# Recognition of a Clostridium DUF3783 protein by a nanobody

A binder for this site on the DUF3783 domain-containing protein of *Clostridium* had to cover aliphatic and aromatic side chains interspersed with charged ones. Burying nonpolar surface is generally favorable, whereas stripping water from a charge is costly unless a polar partner takes its place.

Target sequence: MDLINEKVILAYGLTGADEEKFNDLLVKQNILPCRVIKKNMGNVTIREVLRDVKKTEGNSELPNEKLLIFSNFADKELYELIDDIRQIKSSDTILAAVTPTSINWTVSYLMHHLIAEREAYKKSK

Starting nanobody (VHH) sequence: QLQLVESGGGLVQAGGSMRLSCAASRNIAHAAVGWHRQAPGKQRELVAKIFYSATDYADSVKGRFTISRDNTKNTVYLQMNSLKVEDTAVYYCAAFPITNFDEYWGQGTQVTVSS

The two are predicted to dock like this:
């Protein structure tokens, strides 16, 4: 299965100053397009979001988190972009890259996976 | 907490080679990993970095040092060839998982290059 061949950023939960700072960065980097994930899209797969499928029903409401997911970025480009994002002090935003495995996951499943991974890195012992 | 353990350091003659290893206690396939070094009385400096397939090097080591990773072993390597006395330093491994903004550091391994 071929991955989507356009660079896309999936964004969830960014508001206020964080959203403004992120948008300013995207303009500077000339990065388009961006897809917005809404709170009621927990049952939509990452592939469906990338294809702009309008599927919003279901009972899987997403957690109150901030999330940026990157699709089809070259590794060096992604590293530099993530480094720039870290410098705008958005330390509570979860960052992830789309993979051949995760593209088939629902947004809800992916998000809970990422939260668990963040917490596991922080756990002592 | 993600732990990083460096190994492979020691004493080597100028012109020689040495390979450093950085073993991680958790999966680091989705982390940026770098080797840094600090010589006595100097600031710590980035030597090499790897993120997925992307690598980059400090000018002073380009062509002599190679960073690589084996994700099945959660290990990142620094192959150091054509060593010079000025490469003498404590070498540190650092990891920056993309799922959080924390950075994790090893305790360092001494590399001493003698003439």
């Amino acid at each position: 299965m071929d991955l989507i061949n356009e660079k896309v950023i999936l964004a969830y939960g960014l508001t206020g100053a964080d959203e403004e700072k992120f948008n300013d960065l995207l303009v500077k980097q000339n990065i388009l397009p961006c897809r917005v994930i809404k709170k009621n899209m927990g049952n939509v797969t990452i592939r469906e979001v990338l294809r702009d499928v309008k599927k919003t029903e279901g009972n899987s409401e997403l957690p109150n988190e901030k999330l940026l997911i990157f699709s089809n970025f070259a590794d060096k480009e992604l590293y530099e972009l993530i480094d720039d994002i870290r410098q705008i002090k958005s330390s509570d935003t979860i960052l992830a890259a789309v993979t051949p495995t995760s593209i088939n996951w629902t947004v809800s499943y992916l998000m809970h996976h990422l939260i668990a991974e963040r917490e596991a890195y922080k756990k002592s012992k | 907490q993600l732990q990083l353990v460096e190994s492979g350091g020691g004493l080597v003659q100028a012109g020689g080679s040495m390979r450093l290893s950085c073993a991680a206690s958790r999966n680091i396939a989705h982390a940026a990993v770098g080797w840094h070094r600090q010589a006595p009385g100097k600031q710590r400096e980035l030597v090499a970095k790897i993120f997925y397939s992307a690598t980059d090097y400090a000018d002073s080591v380009k062509g002599r040092f190679t960073i690589s990773r084996d994700n099945t072993k959660n290990t990142v390597y620094l192959q150091m060839n054509s060593l010079k006395v000025e490469d003498t330093a404590v070498y540190y491994c650092a990891a920056f998982p993309i799922t959080n903004f924390d950075e994790y550091w090893g305790q360092g391994t001494q590399v001493t290059v003698s003439s």

All structures, and the direction of every change in binding, were computed and not checked by experiment. Numbering runs sequentially along each chain, without an antibody scheme.

In the starting model, the nanobody's CDR2 loop lay against target Asp75, Lys76, Leu78 and Tyr79. CDR3 reached target Ile82, Arg86 and the strand around Leu95, while CDR1 and the amino terminus gathered at target Tyr121. Each candidate was compared with the baseline, the best design up to that point.

## 1. Phe101Leu

Phe101Leu, in CDR3, left the ranking essentially unchanged and was not kept. The phenyl ring had rested against target Arg86, Ser90, Ser91, Thr93 and Leu95, of which leucine reached only Arg86 and Leu95. The ring's contacts with the small polar residues therefore seemed to be worth little.

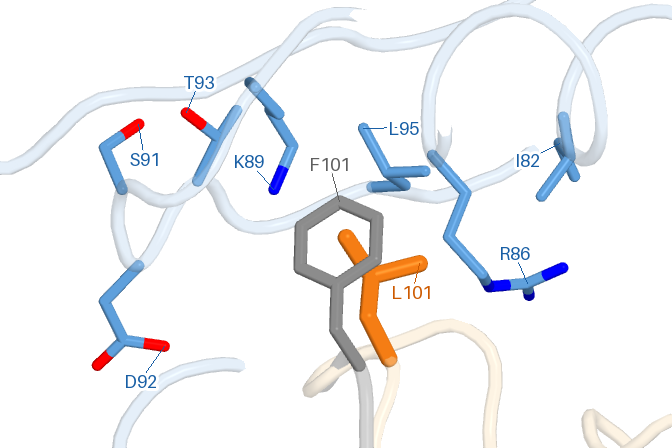
Phe101Leu near target Arg86, Ser91 and Leu95, with the old side chain gray, the new one orange and target residues blue. Here and below, any dashes link polar atoms that lie close in one sampled model; only those that persist from model to model count as bonds in the text.

## 2. Thr99Trp

The CDR3 mutation Thr99Trp was predicted to destabilize the complex. Threonine had only grazed target Ile94, Leu95, Leu114, Glu117, Arg118 and Tyr121, and tryptophan could not be placed reliably. Those light contacts may have marked an enclosed space too small for an indole.

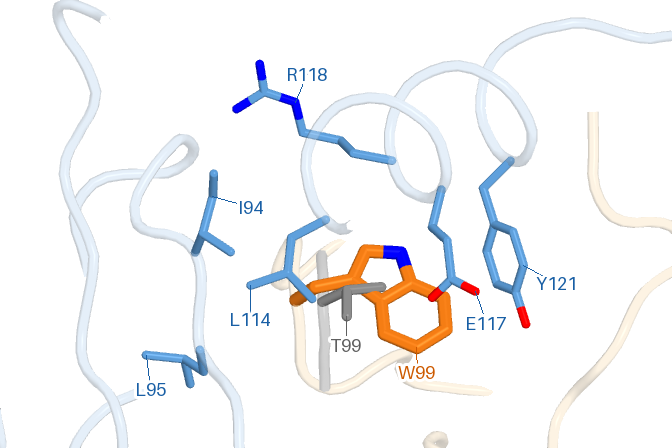
Thr99Trp among target Ile94, Leu114, Glu117 and Tyr121.

## 3. Ile98Phe

With Ile98Phe in CDR3, the candidate ranked about level with the baseline. Phenylalanine preserved isoleucine's packing against target Ile82 and Ala96, extended it to Leu95 and Ala97, and formed a main-chain hydrogen bond with Leu95. The added contact brought no evident benefit, so isoleucine stayed.

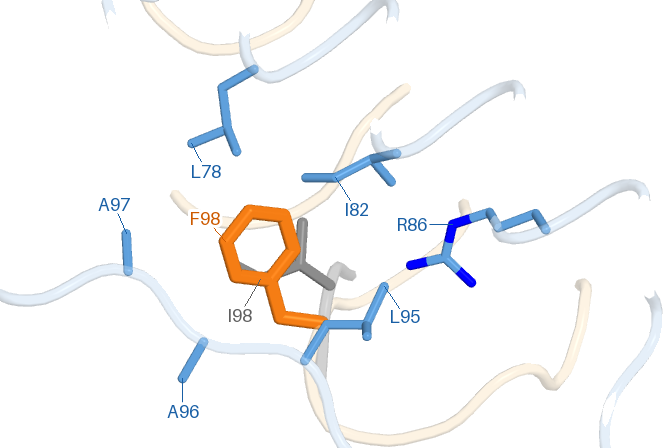
Ile98Phe beside target Ile82, Leu95, Ala96 and Ala97.

## 4. Phe51Thr

Phe51Thr, in CDR2, ranked lower. Phenylalanine had covered target Leu78 and Tyr79, whereas the threonine variant had no dependable pose. A short, polar side chain was probably a poor cover for this hydrophobic patch.

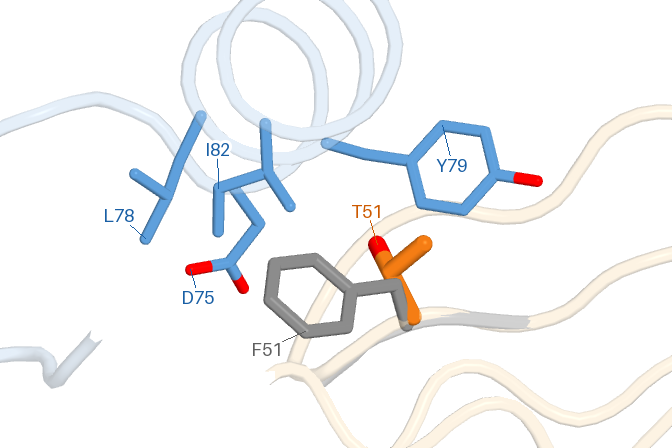
Phe51Thr, superimposed on the earlier design's pose, with target Leu78 and Tyr79.

## 5. Phe101Asp

Phe101Asp was predicted to stabilize the complex and entered the baseline. In place of the ring's broad packing, aspartate formed a salt bridge with target Lys89 and touched Ser91. Elsewhere in CDR3, Phe96 settled against target Arg86, and Ile98 gained a main-chain hydrogen bond with target Leu95. A carboxylate apparently suited these basic, polar surroundings better than phenylalanine or leucine.

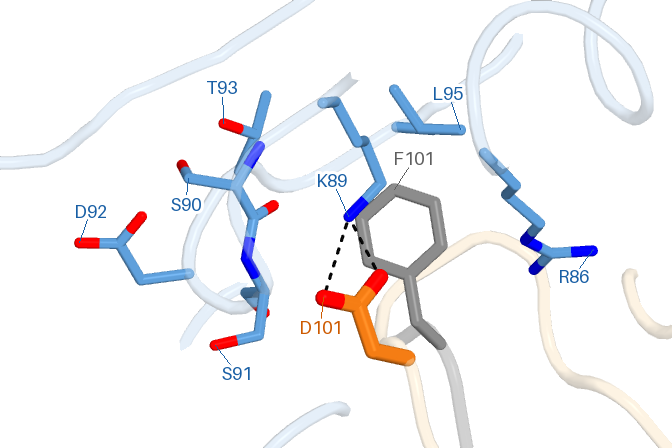
Phe101Asp with target Arg86, Lys89 and Ser91.

## 6. Pro97Glu

The candidate carrying Pro97Glu ranked far lower. This CDR3 proline had lain against target Tyr121 while its backbone accepted a hydrogen bond from target Arg86. Glutamate's placement was uncertain, but losing the rigid ring may have removed both the packing and a restraint on the loop's shape.

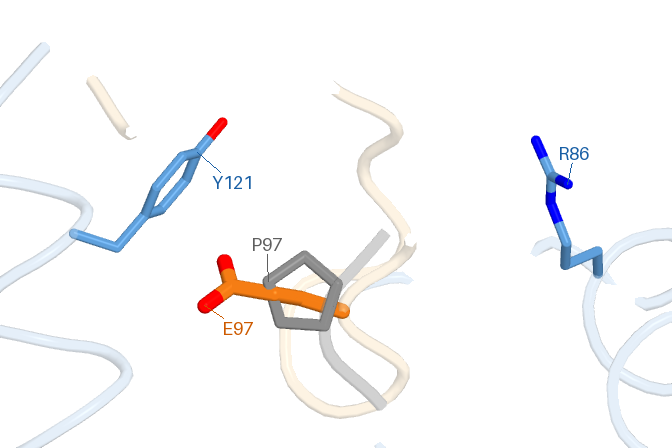
Pro97Glu with target Arg86 and Tyr121.

## 7. Phe96Tyr

Adding a hydroxyl through Phe96Tyr was predicted to destabilize the complex. Phenylalanine had packed against target Arg86, but tyrosine scarcely met it, and binder Asp101 lost its salt bridge with target Lys89. The cost may thus have been partly indirect.

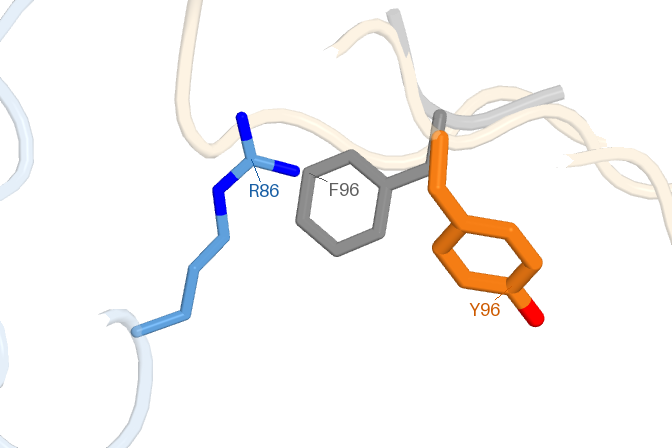
Phe96Tyr beside target Arg86.

## 8. Phe96Arg

Phe96Arg ranked far higher and was carried forward. Like phenylalanine, arginine lay against target Arg86, although this brought like charges together. Binder Asp101 gained a salt bridge with that same target arginine, and binder Thr99 packed against target Ile94. Meanwhile, binder Ile98 lost its hydrogen bond with target Leu95, and binder Asn100 its contact with target Arg118.

Guanidinium groups can associate when a nearby anion offsets their repulsion, a role that Asp101 plausibly played.

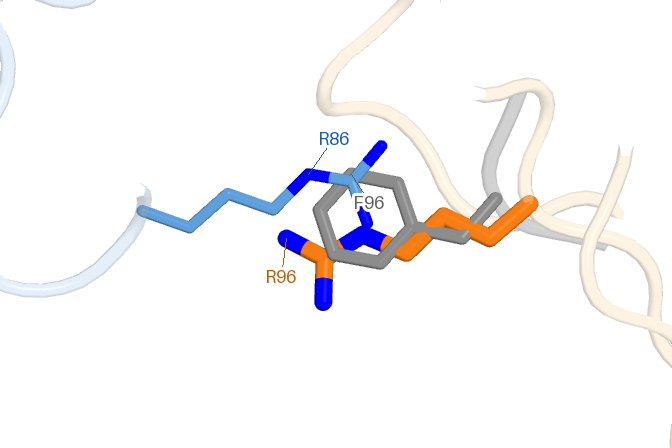
Phe96Arg beside target Arg86.

## 9. Asp101His

Predicted stability fell with Asp101His. Histidine touched target Arg86 and Asp92 and hydrogen-bonded to the backbone of Thr93, but the salt bridges to Arg86 and Lys89 disappeared, as did binder Thr99's packing against target Ile94. A largely neutral ring seemed unable to replace the negative charge.

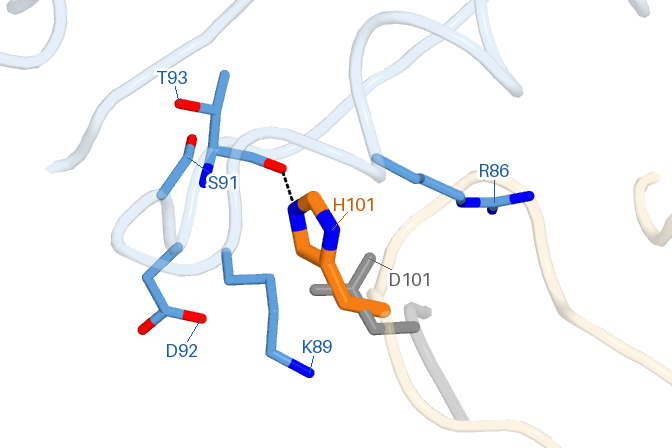
Asp101His with target Arg86, Lys89, Asp92 and Thr93.

## 10. Asn100Glu

Asn100Glu, in CDR3, ranked below the baseline. Glutamate retained the backbone hydrogen bond to target Arg86 and added packing against target Tyr121 and Lys122. These contacts did not explain the decline.

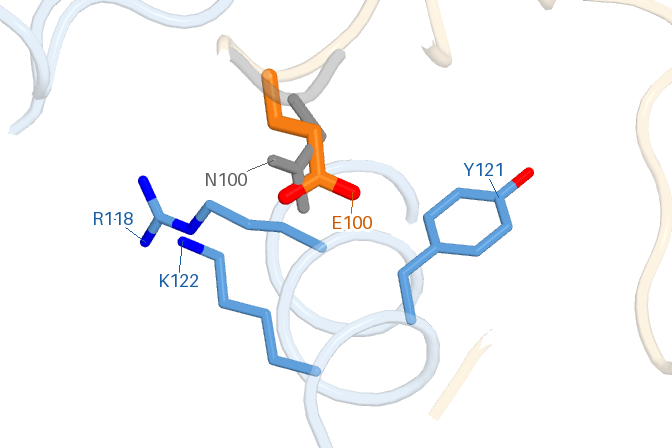
Asn100Glu near target Arg118, Tyr121 and Lys122.

## 11. Tyr52Asn

In CDR2, Tyr52Asn was predicted to destabilize the complex greatly. Asparagine still contacted target Asp75 and even hydrogen-bonded to it, while binder Thr99 lost its packing against target Ile94. The new bond, formed in competition with water, perhaps could not repay the loss of a broad aromatic surface.

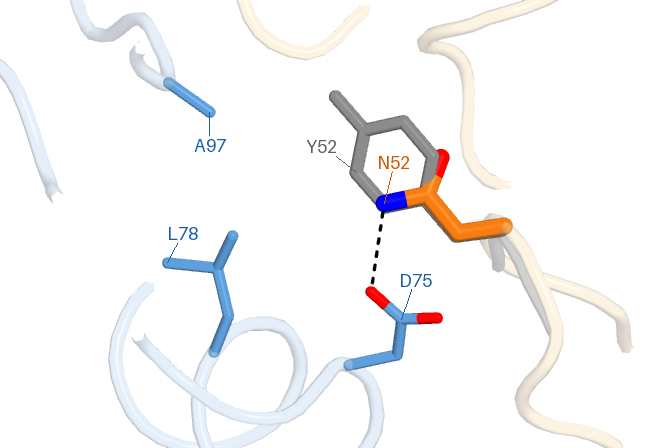
Tyr52Asn with target Asp75, Leu78 and Ala97.

## 12. Thr99Tyr

Thr99Tyr ranked far lower than the baseline. Threonine had by now been resting against target Ile94, and no trustworthy position emerged for tyrosine. Together with the tryptophan result, this suggested that the site had little room for a large ring.

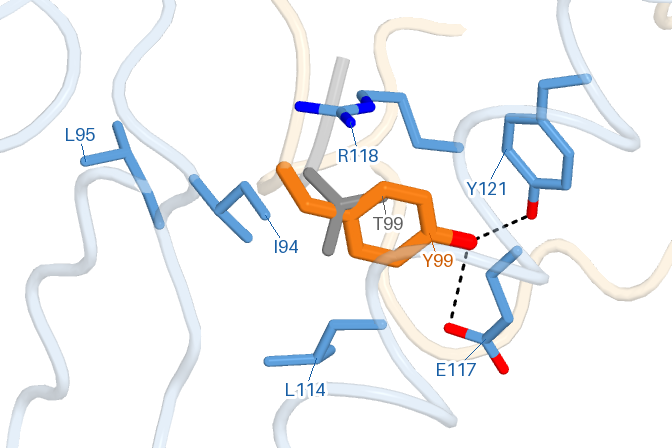
Thr99Tyr among target Ile94, Leu114, Glu117 and Tyr121.

## 13. Arg96Glu

The charge reversal Arg96Glu brought a large predicted destabilization. Although opposite in charge to target Arg86, glutamate only brushed it and Tyr79, and binder Thr99 no longer packed against target Ile94. Both lower-ranking replacements here, tyrosine and glutamate, had loosened the contact with Arg86, suggesting that it mattered. Glutamate may also have repelled binder Asp101.

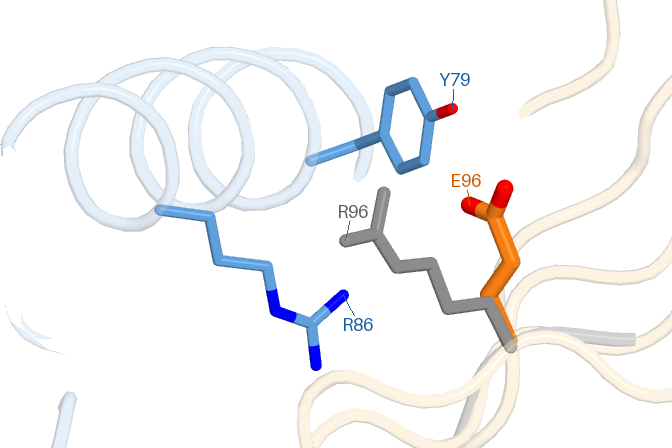
Arg96Glu with target Tyr79 and Arg86.

## 14. Ala54Trp

Ala54Trp, in CDR2, ranked higher and became part of the baseline. Alanine had touched target Asp75 and Lys76; tryptophan kept both contacts and reached Tyr79. The indole probably helped by covering more of the helix, since it can lie against both aromatic rings and the hydrocarbon portion of lysine.

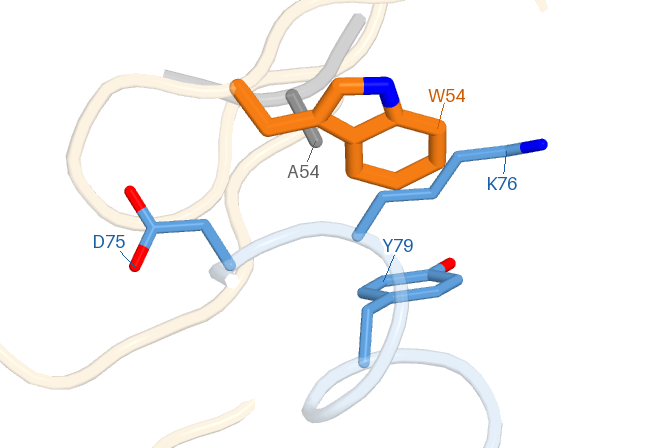
Ala54Trp with target Asp75, Lys76 and Tyr79.

## 15. His30Tyr

The CDR1 mutation His30Tyr was predicted to destabilize the complex severely. Histidine had skimmed the target's Thr99, and tyrosine made fuller contact with it, while the binder's own Thr99 lost its packing against target Ile94. The longer side chain may have shifted the nanobody, though the contacts did not account for so large an effect.

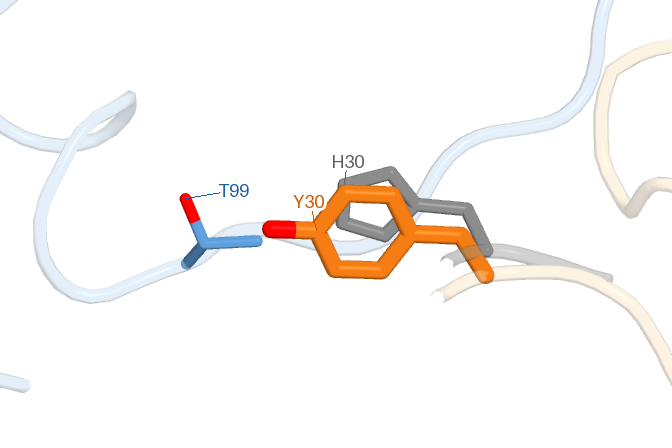
His30Tyr beside target Thr99.

## 16. Tyr104Arg

Tyr104Arg, at the end of CDR3, made no clear difference to the ranking and was not retained. Tyrosine had made glancing contact with target Tyr121 and Lys122, and arginine found no lasting partner, as might be expected of a peripheral position. Elsewhere, binder Gln1 gained packing against target Lys123, and binder Asn100 a hydrogen bond to the backbone of target Arg118.

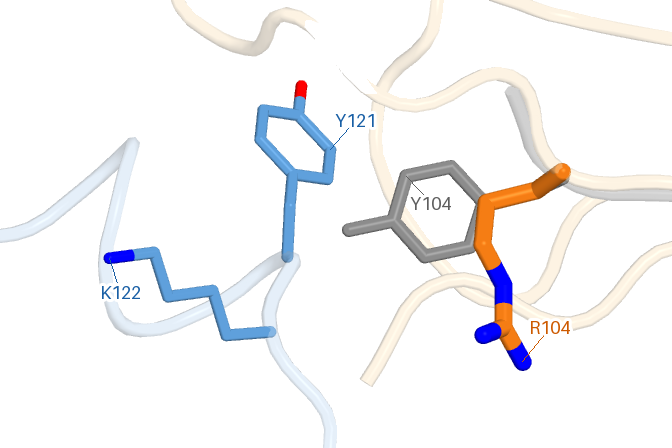
Tyr104Arg near target Tyr121 and Lys122.

## 17. Arg26Trp

Predicted stability held about steady with Arg26Trp in CDR1, leaving the baseline in place. Arginine had lain against target Ala120 and Tyr121; tryptophan both touched and hydrogen-bonded to Tyr121. Binder Leu2 and Thr99 gained contacts with target Ser124 and Glu117, respectively. However, backbone hydrogen bonds from binder Gln1 to target Lys123, and from binder Leu2 and Asn27 to target Tyr121, were lost. Gains and losses apparently cancelled.

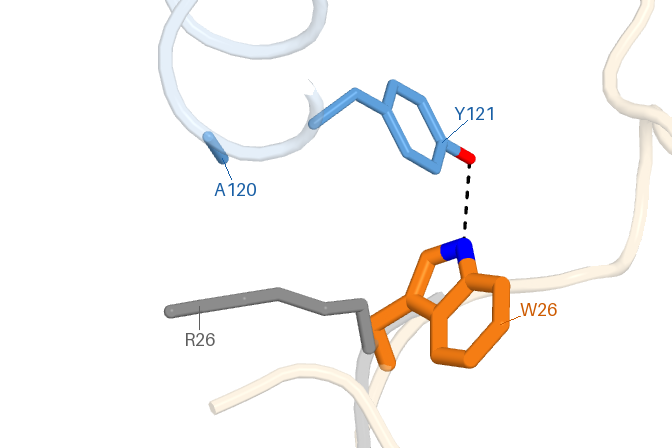
Arg26Trp with target Ala120 and Tyr121.

## 18. Asn100Leu

Asn100Leu ranked alongside the baseline and was not adopted. Leucine kept the backbone hydrogen bond to target Arg86 and added packing against target Arg118, Tyr121 and Lys122. Since glutamate had made similar contacts and ranked lower, its charge may have been the liability.

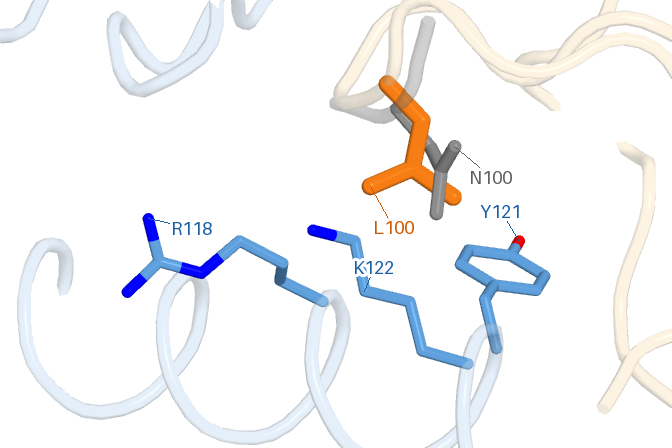
Asn100Leu near target Arg118, Tyr121 and Lys122.

## The resulting design and the target's preferences

The best design, candidate 14, combined Ala54Trp + Phe96Arg + Phe101Asp. It ranked far higher than the start, and its interface was predicted with confidence.

Final sequence: QLQLVESGGGLVQAGGSMRLSCAASRNIAHAAVGWHRQAPGKQRELVAKIFYSWTDYADSVKGRFTISRDNTKNTVYLQMNSLKVEDTAVYYCAARPITNDDEYWGQGTQVTVSS

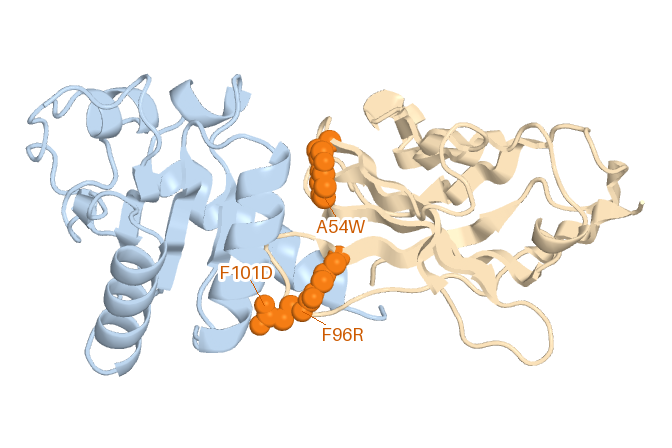
The final complex, with the target pale blue, the binder pale orange and side chains that differ from the start as orange spheres.

The predictions favored a CDR3 with a carboxylate at position 101, paired with target Arg86 and Lys89 and accompanied by arginine at 96. Between these, they supported proline at 97, a hydrophobic side chain at 98 and compact threonine at 99. In CDR2, they preferred aromatic residues at 51, 52 and 54 along the target helix from Asp75 to Tyr79. Binder positions 26 and 104 each tolerated the replacement tried, as position 100 tolerated leucine.

On the same evidence, the binder residues to avoid were large rings at 99, tyrosine at 30 or 96, small polar side chains at 51 or 52, and histidine in place of Asp101. Glutamate was disfavored at 96, 97 and 100 despite the basic target residues nearby: among the positions tried, negative charge was predicted to help only at 101, where it formed salt bridges.